Client: We have a ninety-residue minibinder aimed at human neogenin. Here are the sequences. What is this target, and where does the binder sit?
Target, neogenin: GSSGSSGEHAPATTGPLPSAPRDVVASLVSTRFIKLTWRTPASDPHGDNLTYSVFYTKEGIARERVENTSHPGEMQVTIQNLMPATVYIFRVMAQNKHGSGESSAPLRVETQPESGPSSG
Starting design: QSVEEIYNKYIELILKAPNKKAWRKIMKKAKKVKMSKKDRKKFKEMMVQSVLDLRNNEGYEGLAKFVAEDLLNGGYDLTEEEIRMLRANQ

Structure prediction before any mutation:
């Protein structure tokens, strides 16, 4: 049997996409950064081949920024350059060779205020 | 390379590091980075704030203690207030 089709156009990839990453939490909340951790999607229990994107924005702002994991299988990201005492909304998506899967539920996290008894 | 970029790099490295041996190596490398006196002061101030932030996060008390001790014992030019803040956790 021979196959005559070849799909080189961008949207040709089809196949099962990952479900949402599970248990997305802010494992560390700082003045200027937030570390997020999560667990693999249920539909792809071997997360070693998955990459992840974290979408985030300040509460009330529509335009999201994105930060990707550095290596396949990593289930954490540190989001830096944040403003103190500011609420951010995060969501995480897994990606496989077929595309981006479901987004996690939005996670609302407020950065720490600047601390210390310095000038008042 | 701005002092903010240097700080961001070393914060990320220390947060990814698996143990105290790795933490020690990372902080040693940070001390070797060439910075102006003004930038080293800014870097130190950001690290002091990071200690305070880590203390407010469950599970990061050990890292906070390590970094606080490194700052107190590492020849940084700390103000009296910074010293008090680094020692105030008890």
């Amino acid at each position: 049997g021979s196959s005559g089709s070849s799909g080189e156009h961008a949207p040709a990839t089809t196949g099962p996409l990952p479900s949402a990453p599970r248990d997305v939490v802010a494992s560390l909340v700082s003045t200027r950064f937030i570390k997020l951790t999560w667990r693999t999607p249920a539909s792809d229990p071997h997360g070693d081949n998955l990459t992840y994107s974290v979408f985030y924005t300040k509460e009330g702002i529509a335009r999201e920024r994105v930060e990707n994991t550095s290596h396949p299988g990593e289930m954490q990201v540190t989001i830096q350059n944040l403003m103190p005492a500011t609420v951010y909304i995060f969501r995480v998506m897994a990606q496989n060779k077929h595309g981006s899967g479901e987004s996690s539920a939005p996670l609302r996290v407020e950065t720490q205020p600047e601390s210390g008894p310095s000038s008042g | 390379q701005s002092v903010e970029e240097i700080y961001n790099k070393y914060i990320e490295l220390i947060l990814k590091a698996p143990n105290k041996k790795a933490w020690r190596k990372i902080m040693k490398k940070a001390k070797k980075v060439k910075m102006s006196k003004k930038d080293r002061k800014k870097f130190k101030e950001m690290m002091v704030q990071s200690v305070l932030d880590l203390r407010n996060n469950e599970g990061y008390e050990g890292l906070a203690k390590f970094v606080a001790e490194d700052l107190l014992n590492g020849g940084y030019d700390l103000t009296e207030e910074e010293i008090r803040m680094l020692r105030a956790n008890q």

Consultant: Neogenin is a cell-surface receptor, and this chain may be one domain of it. Every pose and every binding outcome we discuss is the output of a structure prediction model, not a laboratory measurement. Whether any of these designs really binds is unknown.

The site combines strands and loops of the target. Its greasy part is Leu28 and Phe33, with Val29 and Lys35 close by. Around that lie polar residues: Ser30 and Thr31, then Glu74, Gln76, Thr78, Gln80 and Asn81, and a loop running from Gln112 to Gly120 that includes Pro117.

In the starting design, helix 1 of the binder places Ile11 and Leu15 on target Phe33, while Asn8 bonds to Gln80 and Asn81. From helix 3, Gln49 bonds to Thr31 and Ser115, Asp53 to Ser30 and Thr31, and Asn56 to Gln112, with Leu54 against Leu28. In the loop that follows, Asn57 bonds to the backbone of Val29, and Tyr60 covers Leu28 and bonds to Lys35.

Client: Start with D53N/Y60H, one substitution in helix 3 and one in the loop after it. How does that candidate do?

Consultant: It is predicted to destabilize the complex, by a large margin, so the working design is unchanged. The model no longer settles on a way to dock the binder, so the new contacts can't be read. At stake are Asp53's bonds to target Ser30 and Thr31, and Tyr60's contacts with Leu28 and Lys35. Asparagine is about the size of aspartate but uncharged, so the lost charge may matter; the pairing leaves that open.

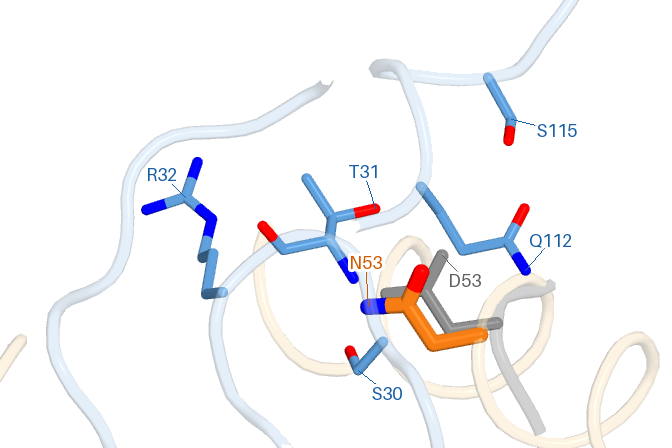
D53N near target Ser30, Thr31 and Gln112, laid onto the earlier design's pose, with the old side chain gray, the new one orange and the target blue. Dashes in these pictures mark polar contacts in a single prediction; the description keeps to bonds found in a majority of the models.

Client: Next is N8L/N57I: two asparagines, in helix 1 and the loop, become greasy residues.

Consultant: A large predicted loss, and the working design stays. Again no dependable docking emerges. Asn8 had bonded to target Asn81 and lain against Gln80, while the side chain of Asn57 held the backbone of Val29. Leucine and isoleucine have no polar side-chain group to replace those bonds, which probably hurts.

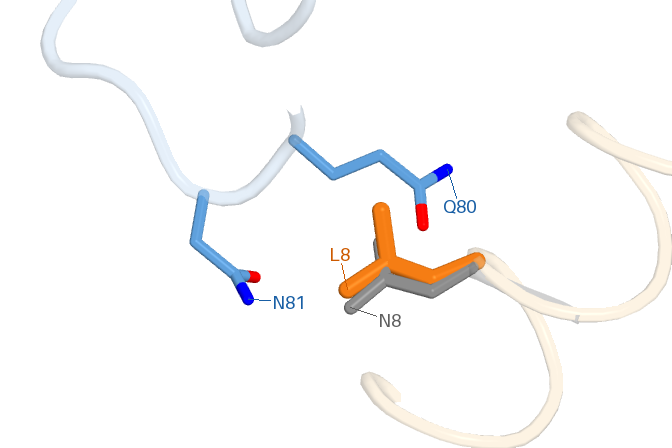
N8L near target Gln80 and Asn81, laid onto the earlier design's pose.

Client: And I11S/N57E, which puts a small polar residue in helix 1 and an acid in the loop?

Consultant: By the model, this candidate is much less likely to bind, and it is dropped. The predicted placement is lost. Ile11 had rested on target Phe33, and serine is smaller and more polar, a likely poor match for an aromatic ring. Asn57's bond to Val29 is also put at risk, so the blame can't be assigned.

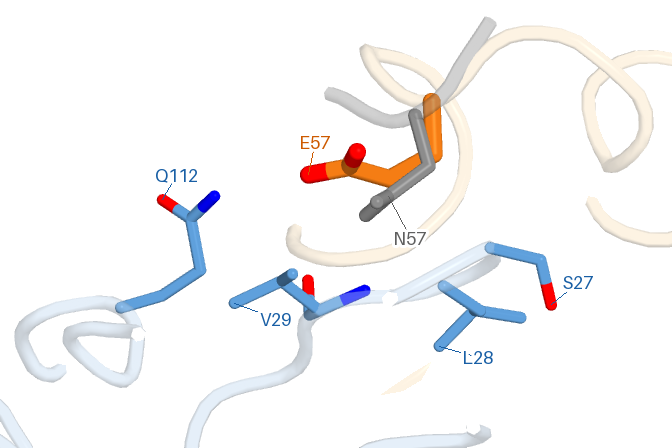
N57E near target Leu28, Val29 and Gln112, laid onto the earlier design's pose.

Client: What about N8Y/N57F, with an aromatic residue at each of those asparagine positions?

Consultant: It is expected to hurt binding badly; we keep the working design. The model finds no reliable pose. Phenylalanine can't supply the side-chain bond that Asn57 makes to the backbone of target Val29, a plausible reason for the loss. Tyrosine at 8 can still form hydrogen bonds, but it is much bulkier than asparagine, and its own effect is hidden here.

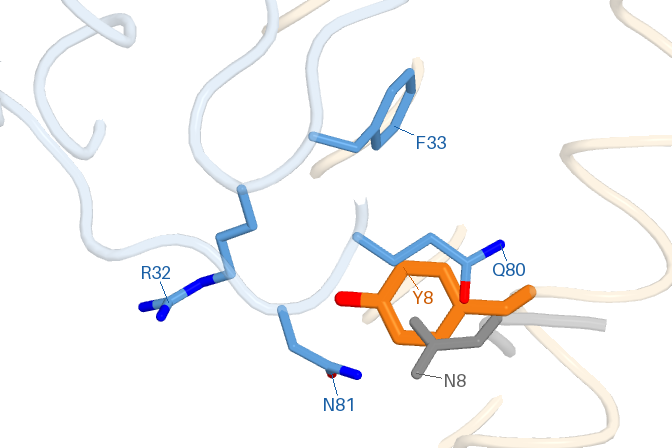
N8Y near target Arg32, Phe33, Gln80 and Asn81.

Client: Then K16A/E81K, which removes a positive charge from helix 1 and adds one in helix 5.

Consultant: This one is predicted to weaken binding, a plain loss rather than a collapse, so it isn't adopted. Lys16 only grazes target Ser70, Glu74 and Gln76, and alanine loses even that. Lys81 now rests on Pro117, which Glu81 had merely brushed. Losing a positive charge near Glu74 may outweigh that new contact, though the two effects aren't separated.

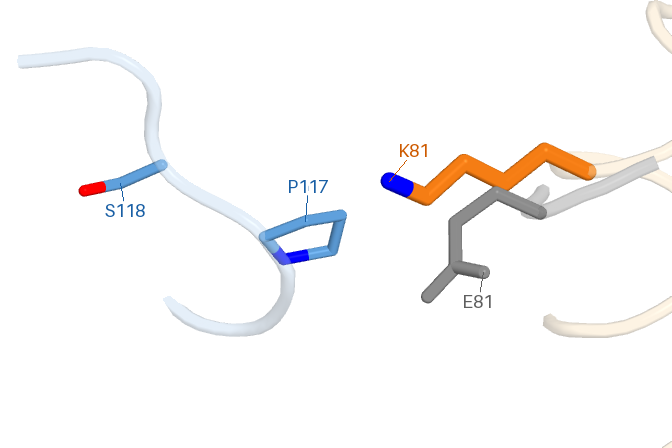
E81K near target Pro117 and Ser118.

Client: How about I11A/L54F, one smaller side chain and one larger?

Consultant: A large predicted loss; the working design holds its place. The docking becomes uncertain. Ile11 had covered target Phe33, and Leu54 had sat against Leu28. Both replacements are still nonpolar, so the likelier problem is size: too little at one position, too much at the other, or both.

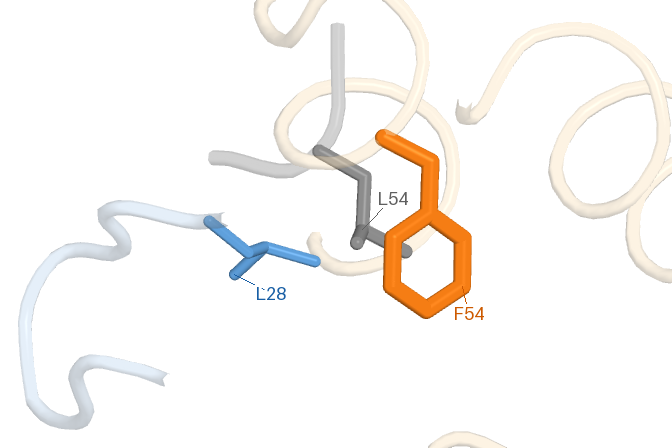
L54F near target Leu28.

Client: I11M/D53N keeps a greasy residue at 11 and takes the charge off 53.

Consultant: The model predicts that this strongly destabilizes the complex, so it goes no further. No trustworthy pose remains. Methionine is nonpolar too, but it is unbranched and more flexible than isoleucine, so it may cover target Phe33 less well. Asp53's network with Ser30 and Thr31 is disturbed in the same candidate, and either change could be responsible.

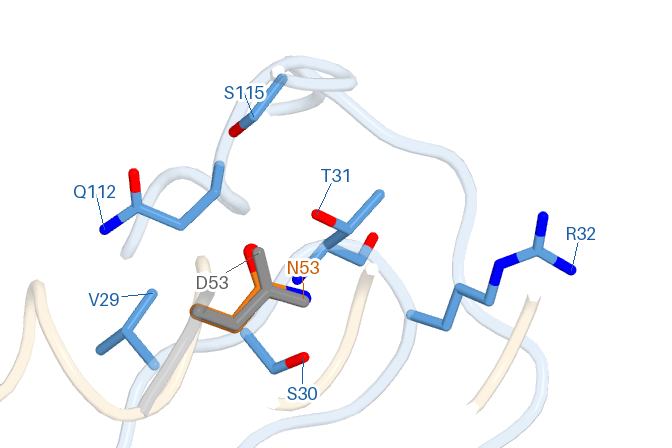
D53N near target Ser30, Thr31 and Gln112, laid onto the earlier design's pose.

Client: Now L15D/N56Q: an acid in helix 1, and a slightly longer amide in helix 3.

Consultant: Binding is predicted to be far weaker, and the working design remains. The model can't place the binder with any certainty. Leu15 had been packed on target Phe33, where a charged aspartate is a poor match for a greasy surface. Gln56 keeps the amide that Asn56 used on Gln112, but its own effect can't be read from this pair.

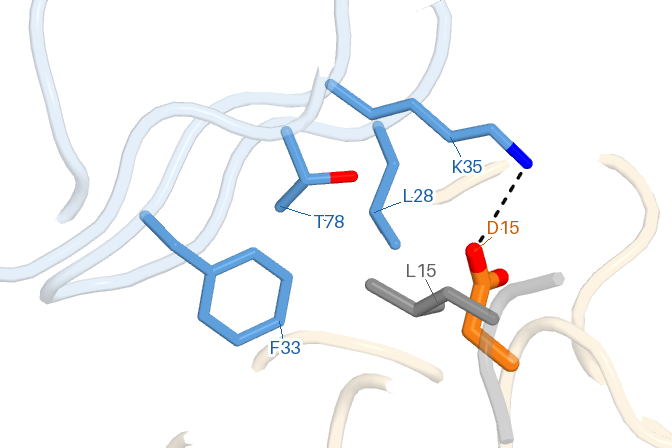
L15D near target Leu28, Phe33, Lys35 and Thr78.

Client: I11M/Q49E brings methionine to 11 and a negative charge to 49.

Consultant: This candidate is much less likely to bind, by the model, and is set aside. The pose is no longer defined. Gln49 had bonded to target Thr31 and to Ser115, including the latter's backbone. Glutamate has nearly the same shape but carries a charge, which may upset that network; the change at Ile11 is an equal suspect.

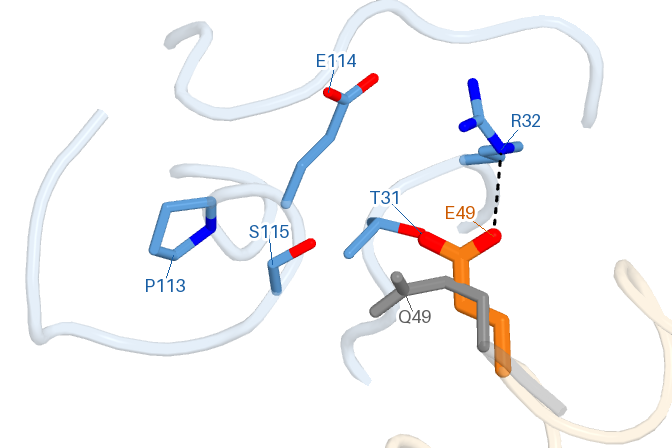
Q49E near target Thr31, Glu114 and Ser115.

Client: Let's take L15V/E45L: a trimmed side chain in helix 1 and a greasy one in helix 3.

Consultant: It is predicted to stabilize the complex, a plain gain, and becomes the working design. Val15 touches target Leu28 as well as Phe33, and its backbone bonds to Lys35. Glu45 had no lasting contact, whereas Leu45 lies on Pro117 and Ser119. Nearby, Lys16 now packs on Gln76, Val48 on Pro117, and Gln49 bonds to the backbone of Gly116. Swapping an idle charge for a nonpolar side chain beside proline probably helps, but the two substitutions aren't tested apart.

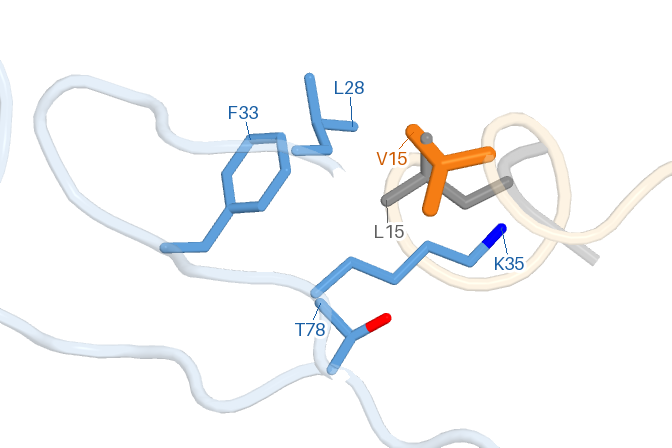
L15V near target Leu28, Phe33, Lys35 and Thr78.

Client: On that new background, what does I11M/Y60R do?

Consultant: A large predicted loss, so the design with Val15 and Leu45 stands. The model can't decide on a pose. Tyr60 had covered target Leu28 and bonded to Lys35. Arginine brings a positive charge towards that lysine, and like charges repel, which may contribute. Ile11's packing on Phe33 is altered as well.

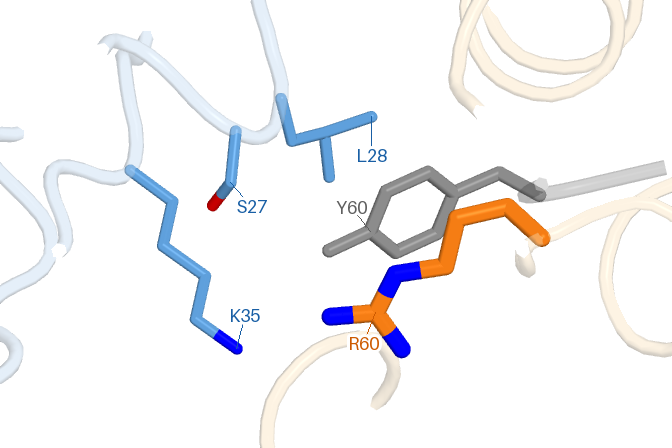
Y60R near target Ser27, Leu28 and Lys35.

Client: And L54E/E82P, with an acid in helix 3 and a proline in helix 5?

Consultant: It is expected to hurt severely, and nothing is carried forward. The docked arrangement is lost. Leu54 had sat on target Leu28, and Glu82 on Pro117. Either a charge against greasy Leu28 or a helix-disrupting proline could explain it, and the pair doesn't tell us which.

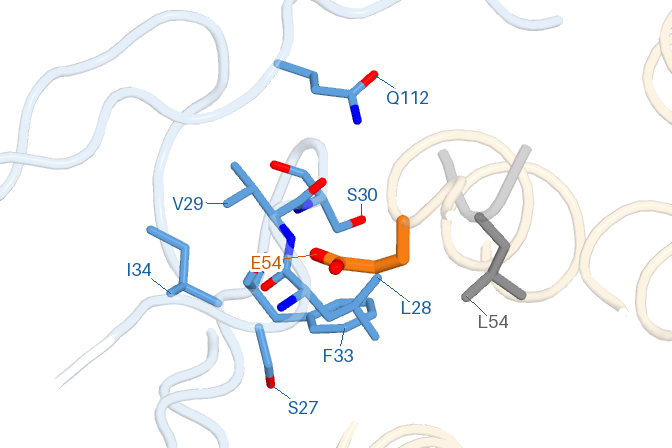
L54E near target Leu28, Val29 and Phe33, laid onto the earlier design's pose.

Client: E12D/N56K shortens an acid in helix 1 and puts a lysine in helix 3.

Consultant: Here there is a predicted gain, a plain one, and this becomes the working design. Glu12 had only skimmed target Thr78 and Gln80, but Asp12 bonds to Thr78. Lys56 bonds to Gln112 and packs on it, just as Asn56 did. There is a price: Gln49 drops a bond to Ser115, and the backbone of Asp53 drops one to Gln112. The shorter acid may simply suit Thr78 better, though credit stays shared.

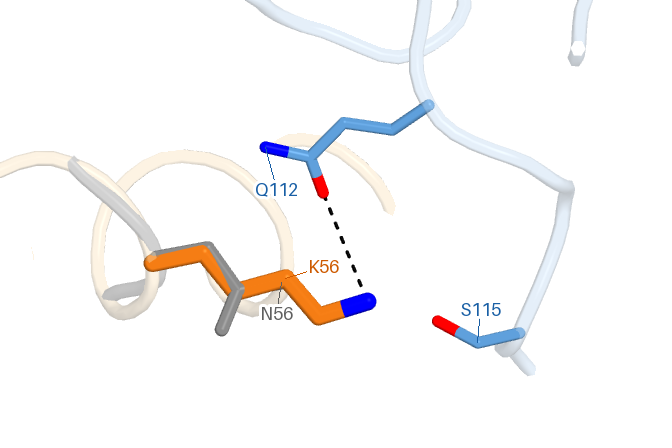
N56K near target Gln112 and Ser115.

Client: What if V15W/L52H is added, a large aromatic in helix 1 and a histidine in helix 3?

Consultant: The model predicts a severe loss, and the working design is kept. No pose can be relied on. Val15 fits against target Leu28 and Phe33, and tryptophan is far bulkier, so crowding is a reasonable suspicion. Leu52 made only slight contact with Ser115 and Gly116, but its part in the loss isn't excluded.

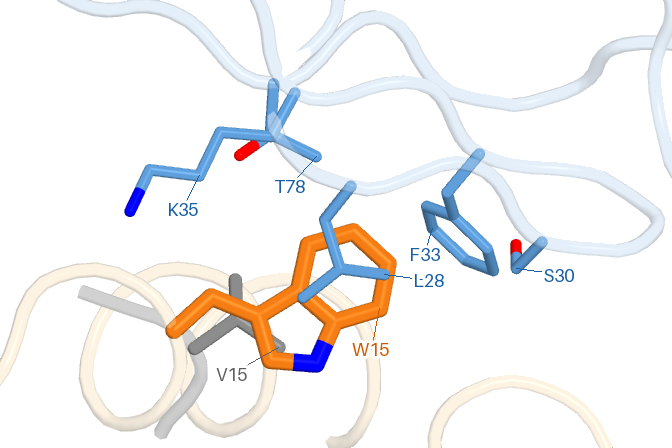
V15W near target Leu28, Phe33, Lys35 and Thr78.

Client: D12T/L45K changes two positions that were altered earlier.

Consultant: Binding is predicted to weaken greatly, so Asp12 and Leu45 remain. This time the pose is readable. Thr12 bonds to target Gln80 instead of Thr78, and Lys45 loses Leu45's light touch on Pro117, Ser119 and Gly120. Gln49 gains a bond to Ser115 but gives up the one to the backbone of Gly116. Asn8's backbone bond to Gln80 and Lys16's packing on Gln76 also disappear. A charged lysine probably suits the proline-containing loop less well than leucine, but that need not account for the whole loss.

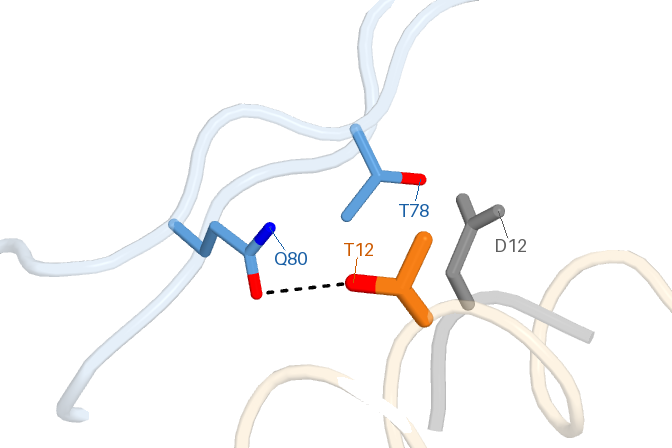
D12T near target Thr78 and Gln80.

Client: Consider K16R/D53S, one basic residue for another and a small polar residue for an acid.

Consultant: It is predicted to destabilize the complex heavily, and we stay with the working design. The docking is no longer resolved. Lys16 now forms a salt bridge with target Glu74 and packs on Gln76, while Asp53 holds Ser30 and Thr31. Arginine keeps its positive charge, but serine is shorter than aspartate and uncharged, which may cost those bonds. Neither substitution is tested alone.

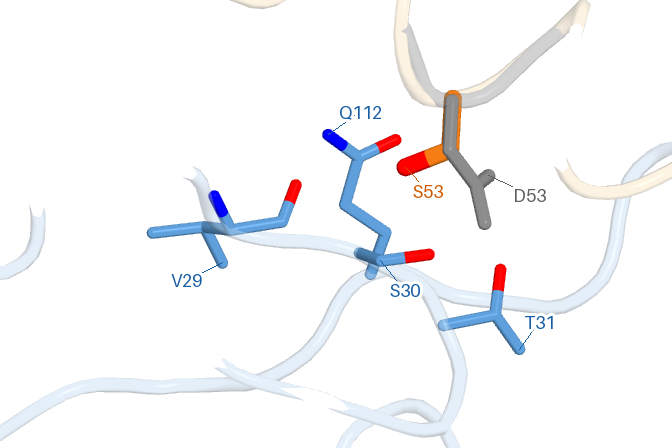
D53S near target Ser30, Thr31 and Gln112, laid onto the earlier design's pose.

Client: And D53Y/E81Q, with a bulky aromatic at 53 and a neutral amide at 81?

Consultant: A large predicted loss once more, leaving the working design as it is. The model offers no stable placement. Tyrosine is much larger than aspartate and has no charge, so it is a doubtful stand-in beside target Ser30 and Thr31. Glu81 had been resting on Pro117, and what glutamine does there is unclear.

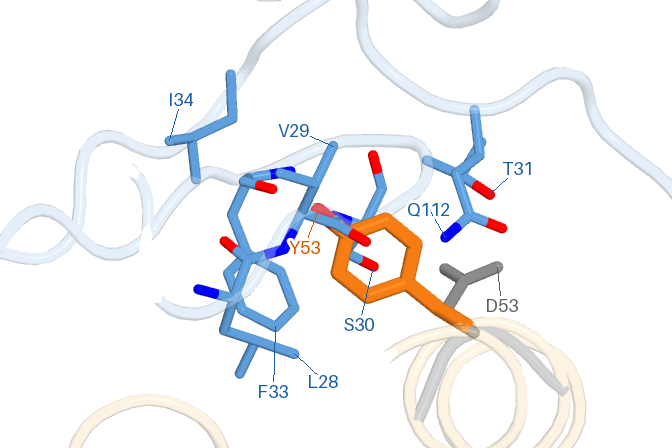
D53Y near target Ser30, Thr31, Phe33 and Gln112, laid onto the earlier design's pose.

Client: N8Y/V67G returns tyrosine to 8 and puts a glycine in helix 4.

Consultant: This is much less likely to bind, by the model, and it isn't adopted. The contacts alone don't explain why. Tyr8 packs on target Phe33, Gln80 and Asn81 and bonds to the backbone of Arg32 and Asn81, a richer set than Asn8 had. Gln49 loses its bond to the backbone of Gly116 but gains contacts with Ser115, and Asp53 shifts its packing from Thr31 to Gln112. Position 67 touches nothing in either version, but glycine tends to loosen helices, so the binder's own fold may suffer.

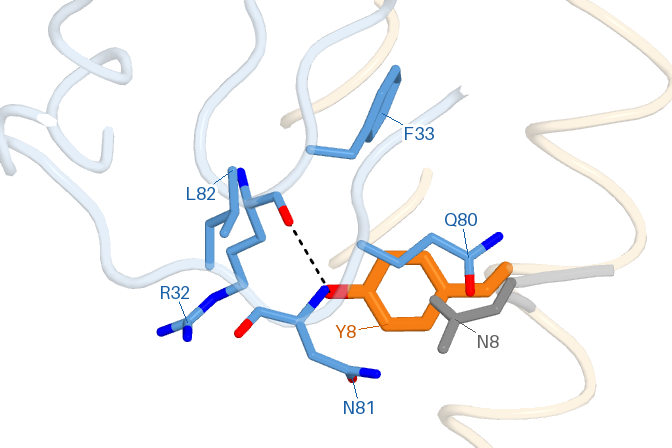
N8Y near target Arg32, Phe33, Gln80 and Asn81.

Client: Finally, V15L/M85R restores leucine at 15 and puts a positive charge in helix 5.

Consultant: It is predicted to weaken binding by a large margin, so the working design stands. Leu15 still packs on target Leu28 and Phe33, but the backbone bond to Lys35 is gone. Met85 had covered Gly116 and Pro117, whereas Arg85 hardly reaches Ser115. Asp12's bond to Thr78, Lys16's packing on Gln76 and Gln49's bond to the backbone of Gly116 are lost too, though Gln49 gains one to Ser115. Trading a greasy side chain for a charged one beside proline is a likely part of the cost.

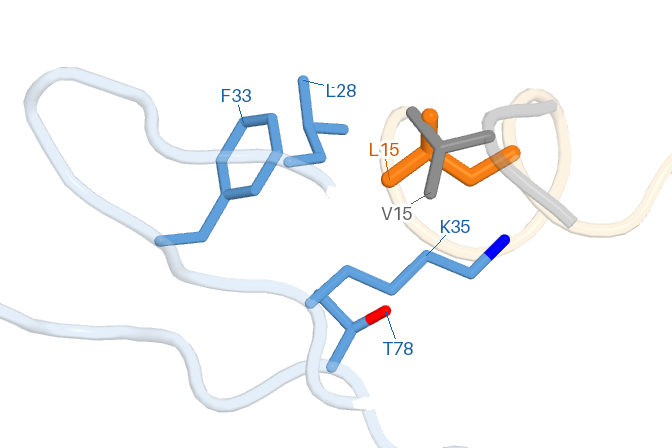
V15L near target Leu28, Phe33, Lys35 and Thr78.

Client: So which design comes out on top?

Consultant: The one carrying L15V, E45L, E12D and N56K. It is predicted to bind far better than the starting design, and its pose is modelled with confidence.
Final design: QSVEEIYNKYIDLIVKAPNKKAWRKIMKKAKKVKMSKKDRKKFKLMMVQSVLDLRKNEGYEGLAKFVAEDLLNGGYDLTEEEIRMLRANQ

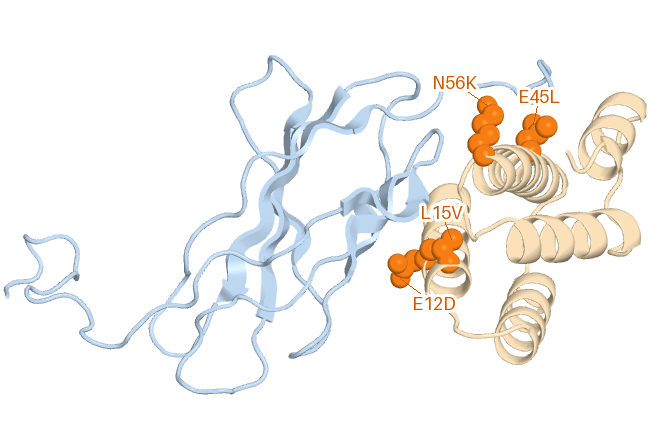
The whole final complex, target pale blue and binder pale orange, with the side chains that differ from the start shown as orange spheres.

Client: What, then, does this target want from a binder?

Consultant: The predictions favor a compact greasy patch framed by exact polar contacts. For target Leu28 and Phe33, they favor isoleucine at 11, valine at 15 and leucine at 54. Serine, alanine and methionine at 11, aspartate and tryptophan at 15, and phenylalanine and glutamate at 54 all appear in losing pairs. Leucine at 15 is tolerated in the starting design, but valine is in the best one.

Around that patch, they favor keeping Asp53 for Ser30 and Thr31, Gln49 for Thr31 and the 115–116 backbone, Asn57 for the backbone of Val29, and Tyr60 for Leu28 and Lys35. Every replacement tried at these positions comes with a large predicted loss, though always alongside a second change. Asn8 also looks worth keeping: tyrosine there makes more contacts, yet both candidates carrying it do worse.

At the edges, a lysine at 16 suits Glu74, an aspartate at 12 suits Thr78, and either asparagine or lysine at 56 can serve Gln112. Near Pro117, nonpolar side chains at 45, 48 and 85 look favorable, and lysine at 45 or arginine at 85 looks risky. The evidence at 81 and 82 is too entangled to give a rule.

What to avoid, then, is charge or excess bulk against the greasy patch, and casual swaps among the polar anchors. Nor should added contacts be taken as proof of better binding. Because the substitutions were tried in pairs, these are leanings for each position, and testing them singly would be the way to firm them up.